User: The target is the quinol monooxygenase YgiN from Rhizobium: MATNNNETAALAPTTYFIKFKVKPGKNADFEKAIGEVMDGVREKETGNVYCDLLRFPEDHQTYAIVERFKDVEASAIHAEGEHIETFKAAILKNDLLDGPPEVQDLAFIRSK

The starting nanobody, numbered sequentially, is: EVQLVESGGGLVQAGGSLRLSCVASGIIVSLHQLAWYRQPPGNERDWVATILGDMTFYADSVKGRFTVSRDNAKNTLYLQMNSLEPEDTATYYCWDYNSRIWGQGTLVTVSS

Folding the sequences together gives this model.
């Protein structure tokens, strides 16, 4: 790993792709928990541009969130939100995940 | 400025134990998704363990032997490594998913 990665990380990305591996039998509980996060985003985060929950068609245990924020401040507000902390607690309490969330930063290029 | 500084590496005999530390500055350890990775000599960097809130996740090769934890007062991430094997020989890195910062690494050598 080169030191360039550390310098690049000083730039706060505004678009994320996040994968969740959900344990067998936990899909409904996961969808409820993440749905409450998305409700909180809709109700409280004026800086969110979009937040979509997706599932892989050939792997029903893998979900994705694709989300974009207006700027770095909006992203930080999201990351520190109470609905995110509630979600983390729900994942732990109900043992929902089959591994850590996989987070990828994406550069925004274009929307319609 | 975000910095992660690993320490605690060294030479240890097979079957022994070692505790690695990763002292963070510029972030709040309890709010971030943090991980340990390792790079065996001549190989790629491999995921070892992740902590997210009160959840912990482990690679199969280290389950039952390694424990990731944190001390919020010291803003420090730990990796307790027990029952060490020669195949655990590697440079160990801490990684912050939120800020995208790697530490500089600490070398662990396990002799037979």
């Amino acid at each position: 790993m080169a030191t360039n990665n550390n310098e690049t990380a000083a730039l706060a990305p505004t678009t994320y792709f996040i994968k969740f591996k959900v344990k067998p039998g936990k899909n409904a509980d996961f969808e409820k928990a993440i749905g409450e996060v998305m409700d909180g985003v809709r109700e409280k985060e004026t800086g969110n541009v979009y937040c979509d929950l997706l599932r892989f068609p050939e792997d029903h245990q893998t979900y994705a969130i694709v989300e974009r924020f207006k700027d770095v401040e909006a992203s930080a507000i999201h990351a520190e939100g109470e609905h995110i902390e509630t979600f983390k607690a729900a994942i732990l309490k109900n043992d929902l995940l089959d591994g850590p969330p996989e987070v990828q930063d994406l550069a925004f290029i274009r929307s319609k | 400025e975000v910095q992660l500084v690993e320490s605690g590496g060294g030479l240890v005999q097979a079957g022994g134990s070692l505790r690695l530390s990763c002292v963070a500055s510029g972030i709040i350890v309890s709010l971030h998704q943090l991980a340990w990775y390792r790079q065996p000599p001549g190989n790629e960097r491999d995921w070892v363990a992740t902590i997210l809130g009160d959840m912990t996740f482990y690679a199969d090769s280290v389950k039952g032997r390694f424990t990731v934890s944190r001390d919020n007062a010291k803003n420090t991430l730990y990796l307790q490594m027990n029952s060490l094997e020669p195949e655990d020989t590697a440079t160990y890195y801490c990684w912050d998913y939120n800020s995208r910062i790697w530490g500089q690494g600490t070398l662990v050598t396990v002799s037979s």

Expert: All structures and binding outcomes here are computed rather than measured, with a model's score for the interface as the judge.

User: The first step is F57N, in CDR2, where Phe57 lies against the target's Gly99 and Pro100. How does it fare?

Expert: It is inferior by the score, so the start remains the reference. No reliable pose emerges. A small polar amide probably cannot replace a ring covering this glycine-proline loop.

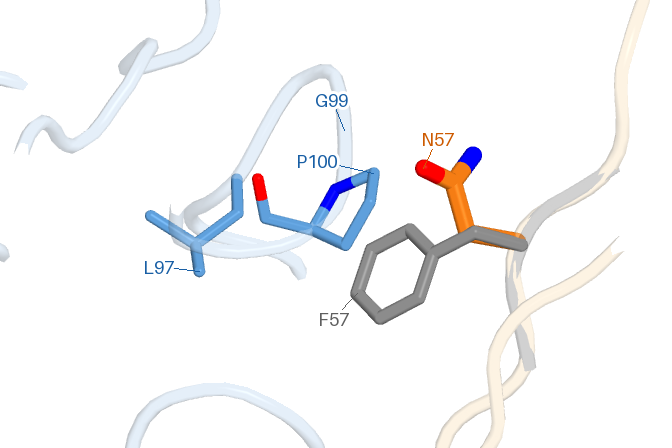
F57N overlaid on the earlier pose near Leu97, Gly99 and Pro100, with the old side chain gray, the new orange and target residues blue. In every panel, a dashed line is a polar contact in that particular model; only those that persist from model to model count as bonds in the text.

User: What about L52W with F57W, both in CDR2? Leu52 touches the target's Lys88 and Pro101, and Phe57 its Gly99 and Pro100.

Expert: The pair is far superior by the score and becomes the reference. Trp52 adds the target's Phe87 and Ile91, while Trp57 keeps the loop contacts. The pose shifts: the binder's Leu31 meets Glu85, its His32 hydrogen-bonds to Glu80, and its Arg100 loses a hydrogen bond to the backbone of Val103. Larger rings plausibly bury more hydrophobic surface, though this step cannot divide the credit.

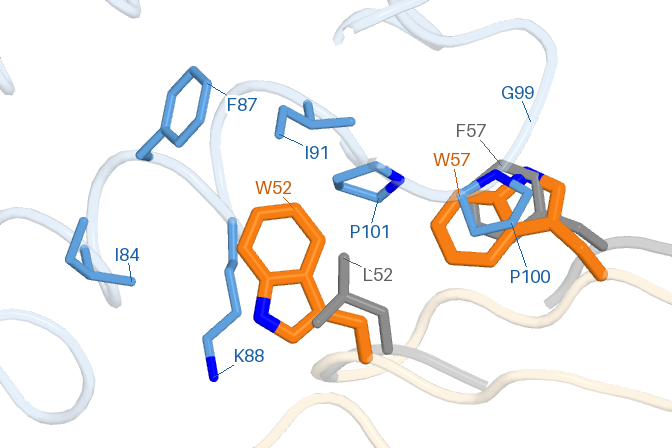
L52W and F57W with the target's Ile84, Phe87, Lys88, Ile91 and Gly99 to Pro101.

User: And W57F alone, replacing the tryptophan on the target's Gly99 and Pro100?

Expert: By the score it is inferior. Phe57 touches the same residues, so the contacts don't explain the drop, but the broader indole may cover them better. Trp57 stays.

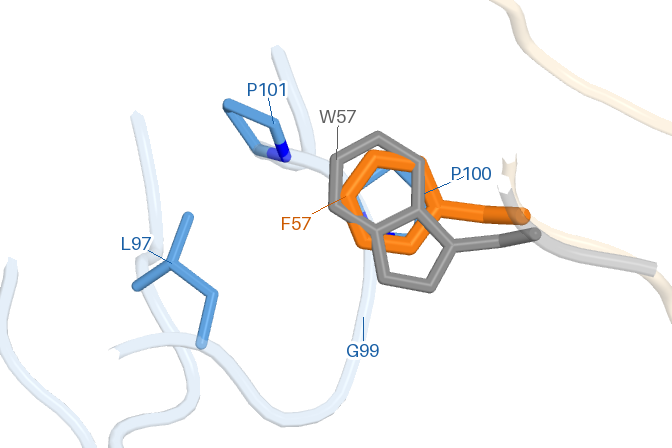
W57F beside the target's Leu97, Gly99, Pro100 and Pro101.

User: Next come G53N and R100E. Gly53 in CDR2 grazes the target's Lys88, and Arg100 in CDR3 forms a salt bridge with its Asp105.

Expert: This variant is inferior to the reference. In a different pose, Asn53 rests on Lys88 and Glu100 has no stable contact. Putting a negative charge near an aspartate could be costly, but either substitution may be responsible.

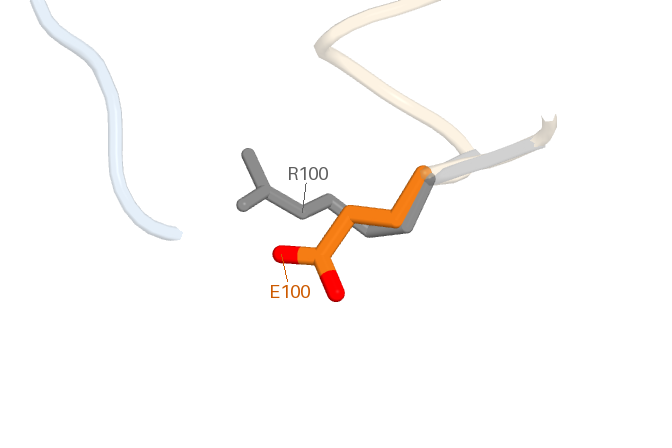
R100E, with the old binder overlaid on the new pose and no target residue near enough to draw.

User: What does G53I do at that same glycine by the target's Lys88?

Expert: The score rates it inferior. Ile53 packs against Lys88, but the pose moves, and the binder's Leu31 loses Glu80 and Glu85 while His32 loses its hydrogen bond to Glu80. One local contact seems to cost several elsewhere.

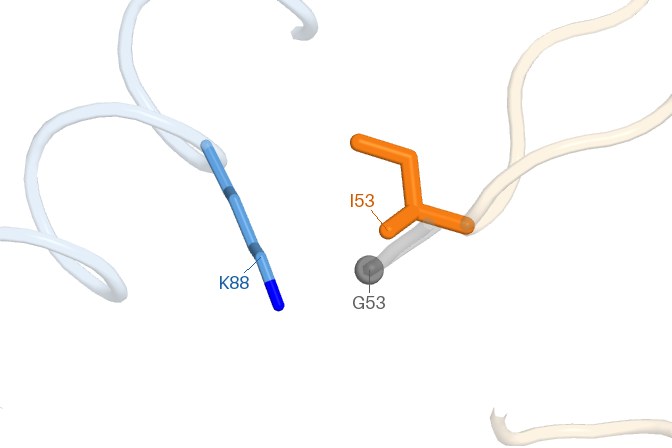
G53I next to the target's Lys88.

User: And G53Q, a polar side chain in place of that glancing contact?

Expert: It comes out far inferior, with no dependable pose. Position 53 may have little room, or need a backbone shape that glycine adopts most easily.

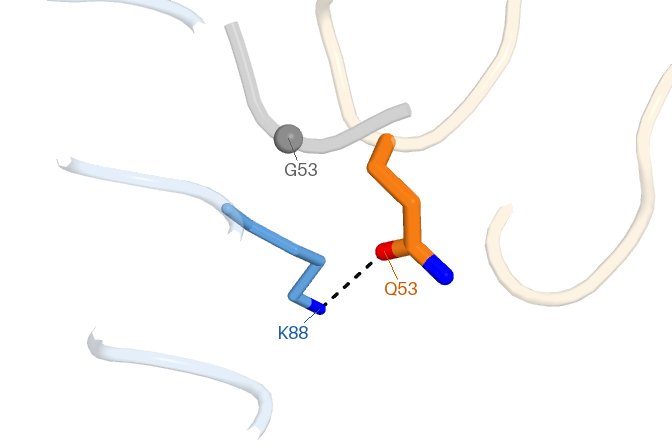
G53Q next to the target's Lys88.

User: How about T50W? Thr50, in CDR2, sits against the target's Pro100.

Expert: That is far inferior by the score. Trp50 still touches Pro100, and Trp57 gains the target's Leu97, but the binder's Leu31 and His32 lose the same glutamate contacts as with G53I. The bulky ring probably pushes CDR1 away from the target.

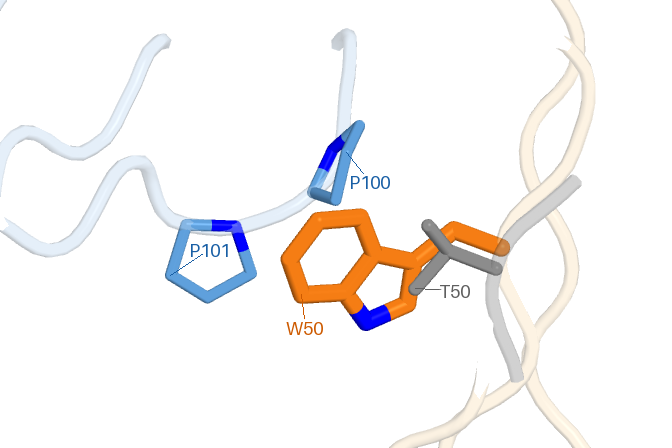
T50W with the target's Pro100 and Pro101.

User: In CDR1, Ile28 only brushes the target's Glu80. What follows from I28L?

Expert: The score is essentially unchanged, and Ile28 stays. Leu28 makes no consistent contact, suggesting that this position is peripheral.

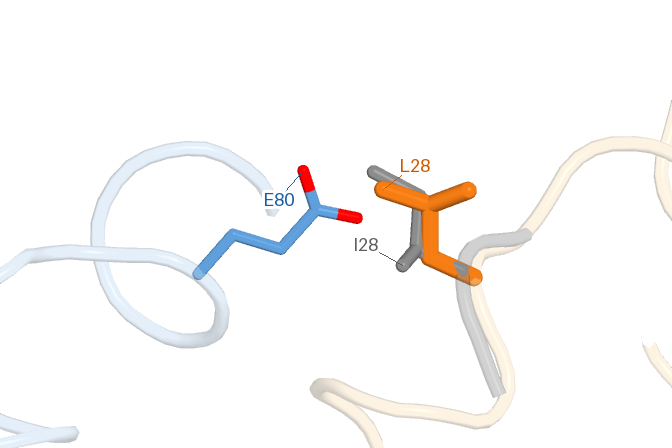
I28L near the target's Glu80.

User: Now S30D with M55W. Ser30 in CDR1 skims the target's Lys88, and Met55 in CDR2 lies on its Lys88, Ile91 and Leu92.

Expert: Together they are far inferior, and the model finds no convincing pose. Tryptophan may crowd the helix, or aspartate may sit badly near the target's glutamates; the two effects cannot be separated.

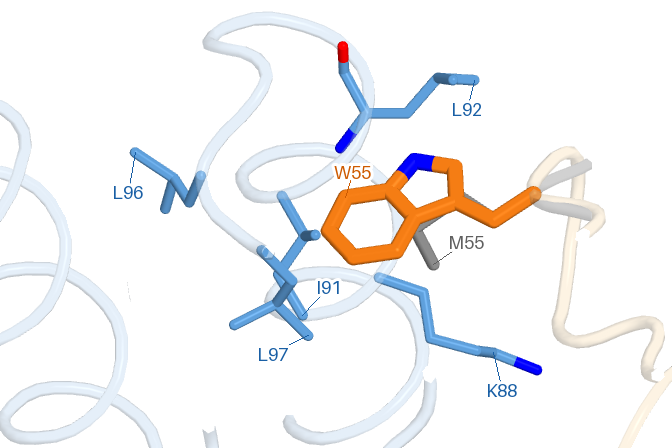
M55W overlaid on the earlier pose, with the target's Lys88, Ile91, Leu92, Leu96 and Leu97.

User: What of G53P with Y97H? Gly53 just reaches the target's Lys88, and Tyr97 in CDR3 touches its Val103.

Expert: By the score this is far inferior, and the pose is uncertain. Proline restricts the backbone and histidine is a more polar partner for valine, so either could contribute.

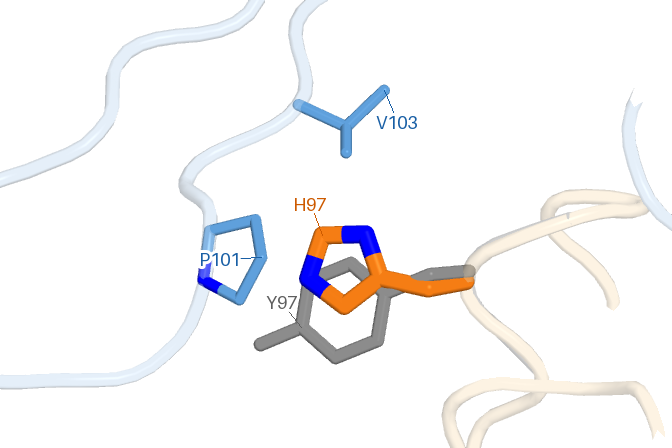
Y97H overlaid on the earlier pose, with the target's Pro101 and Val103.

User: Then M55V, shortening the methionine on the target's Lys88, Ile91 and Leu92?

Expert: It is superior by the score and becomes the reference. Val55 keeps Ile91 and Leu92 but leaves Lys88. The binder's Trp57 now packs against the target's Leu97 and hydrogen-bonds to its backbone, while Arg100 loses some packing on Asp105. A compact, branched side chain may let the neighboring tryptophan settle closer.

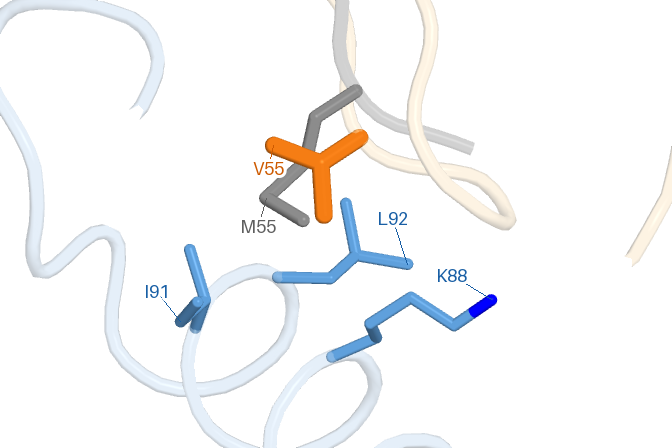
M55V with the target's Lys88, Ile91 and Leu92.

User: Suppose W52L and W57F come together. Trp52 contacts the target's Ile84, Phe87, Lys88, Ile91 and Pro101. Trp57 covers its Leu97 and Gly99 to Pro101, with that backbone hydrogen bond.

Expert: The result is far inferior, without a trustworthy pose, so both tryptophans stay. The smaller residues offer less hydrophobic surface, and phenylalanine has no ring NH to donate a hydrogen bond, which likely explains the loss.

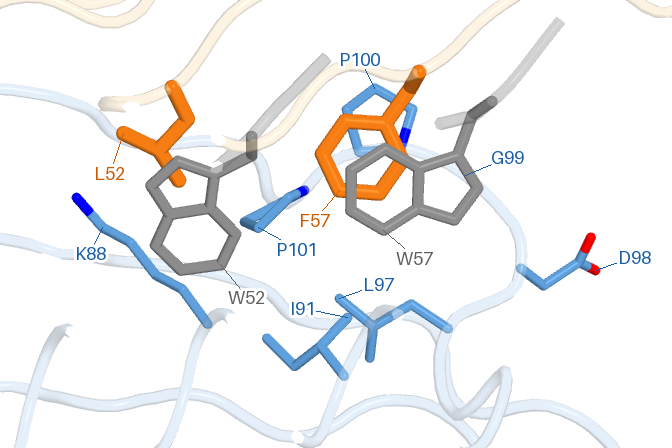
W52L and W57F with the target's Lys88, Ile91 and Leu97 to Pro101.

User: And I28T, now that the binder's Ile28 has no lasting target contact?

Expert: It is level with the reference, which is kept. Thr28 makes no regular contact either, so polarity seems to matter little here.

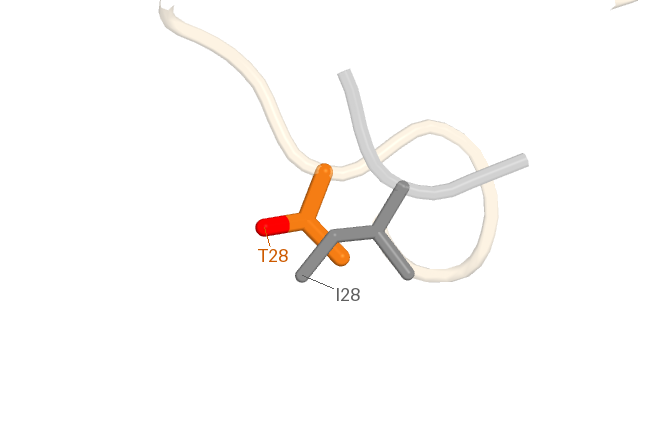
I28T, with no target residue near enough to draw.

User: In this reference the binder's Tyr97 no longer touches the target consistently. What does Y97L do?

Expert: The score ranks it superior, making it the reference. The binder's Leu97 packs against the target's Val103. An aliphatic side chain probably fits this hydrophobic spot on the strand more snugly than tyrosine.

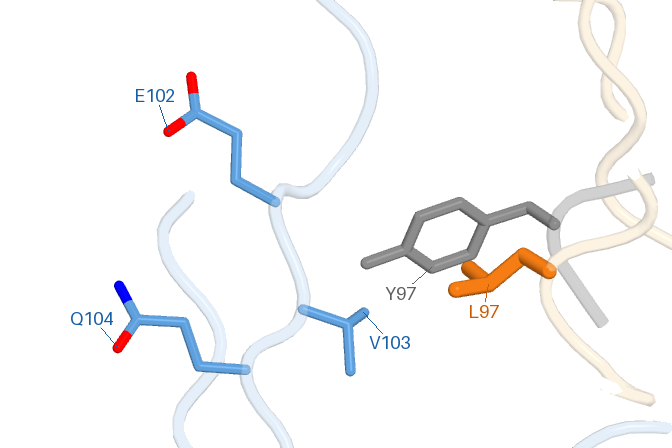
Y97L beside the target's Glu102, Val103 and Gln104.

User: What about I101T? Ile101, in CDR3, has no stable target contact.

Expert: The score hardly moves, and Ile101 is retained. Thr101 also stays clear, so there is presumably little to gain or lose.

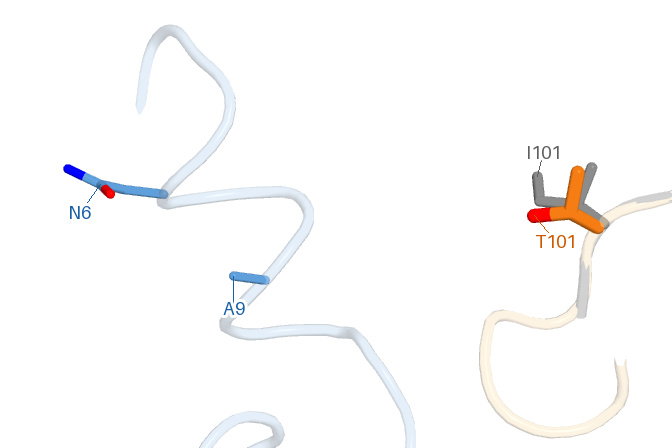
I101T with the target's Asn6 and Ala9.

User: And V55I, where Val55 rests on the target's Ile91 and Leu92?

Expert: The two are comparable by the score, so Val55 stays. Ile55 adds Lys88, while the binder's Trp52 loses Ile84, and these changes may cancel.

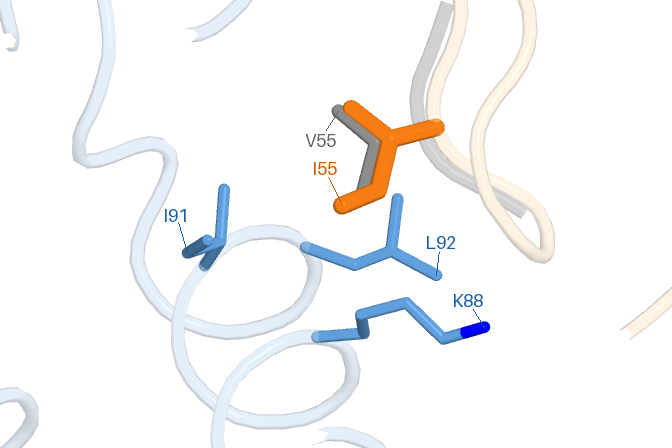
V55I with the target's Lys88, Ile91 and Leu92.

User: Which design is best overall, and what does this target want?

Expert: The best carries L52W, M55V, F57W and Y97L, and its predicted binding is far superior to the start's, with a confidently modelled interface: EVQLVESGGGLVQAGGSLRLSCVASGIIVSLHQLAWYRQPPGNERDWVATIWGDVTWYADSVKGRFTVSRDNAKNTLYLQMNSLEPEDTATYYCWDLNSRIWGQGTLVTVSS

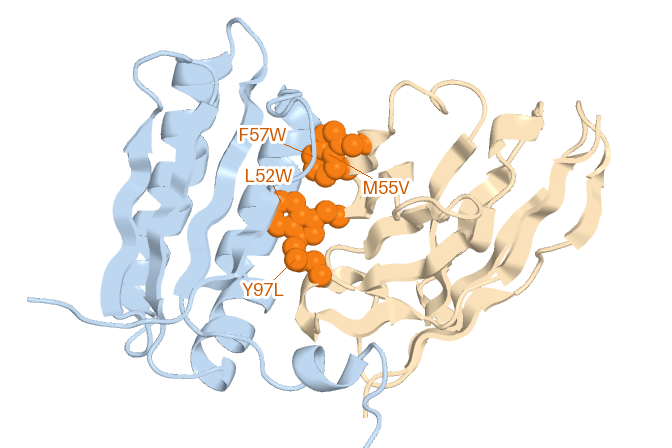
The whole final complex, with the target pale blue, the binder pale orange and side chains that differ from the start as orange spheres.

The predictions favor a hydrophobic core built on CDR2. Tryptophan at 52 spans the target's helix from Ile84 to Ile91 and reaches Pro101. Tryptophan at 57 covers the loop from Leu97 to Pro101 and bonds to its backbone. Valine or isoleucine at 55 suits Ile91 and Leu92, while the binder's Trp47 and Thr50 flank Pro100.

In CDR3, leucine at 97 is favored against the target's Val103, and Arg100 pairs with Asp105. In CDR1, the backbone of Ser30 bonds to Lys88, Leu31 touches Glu80 and Glu85, and His32 bonds to Glu80. Binder positions 28 and 101 tolerate the substitutions tried.

The predictions argue against replacing Gly53, placing tryptophan at 50, or shrinking Trp57, alone or with Trp52. Aspartate at 30, tryptophan at 55, histidine at 97 and glutamate at 100 are suspect, but each appears only alongside another substitution.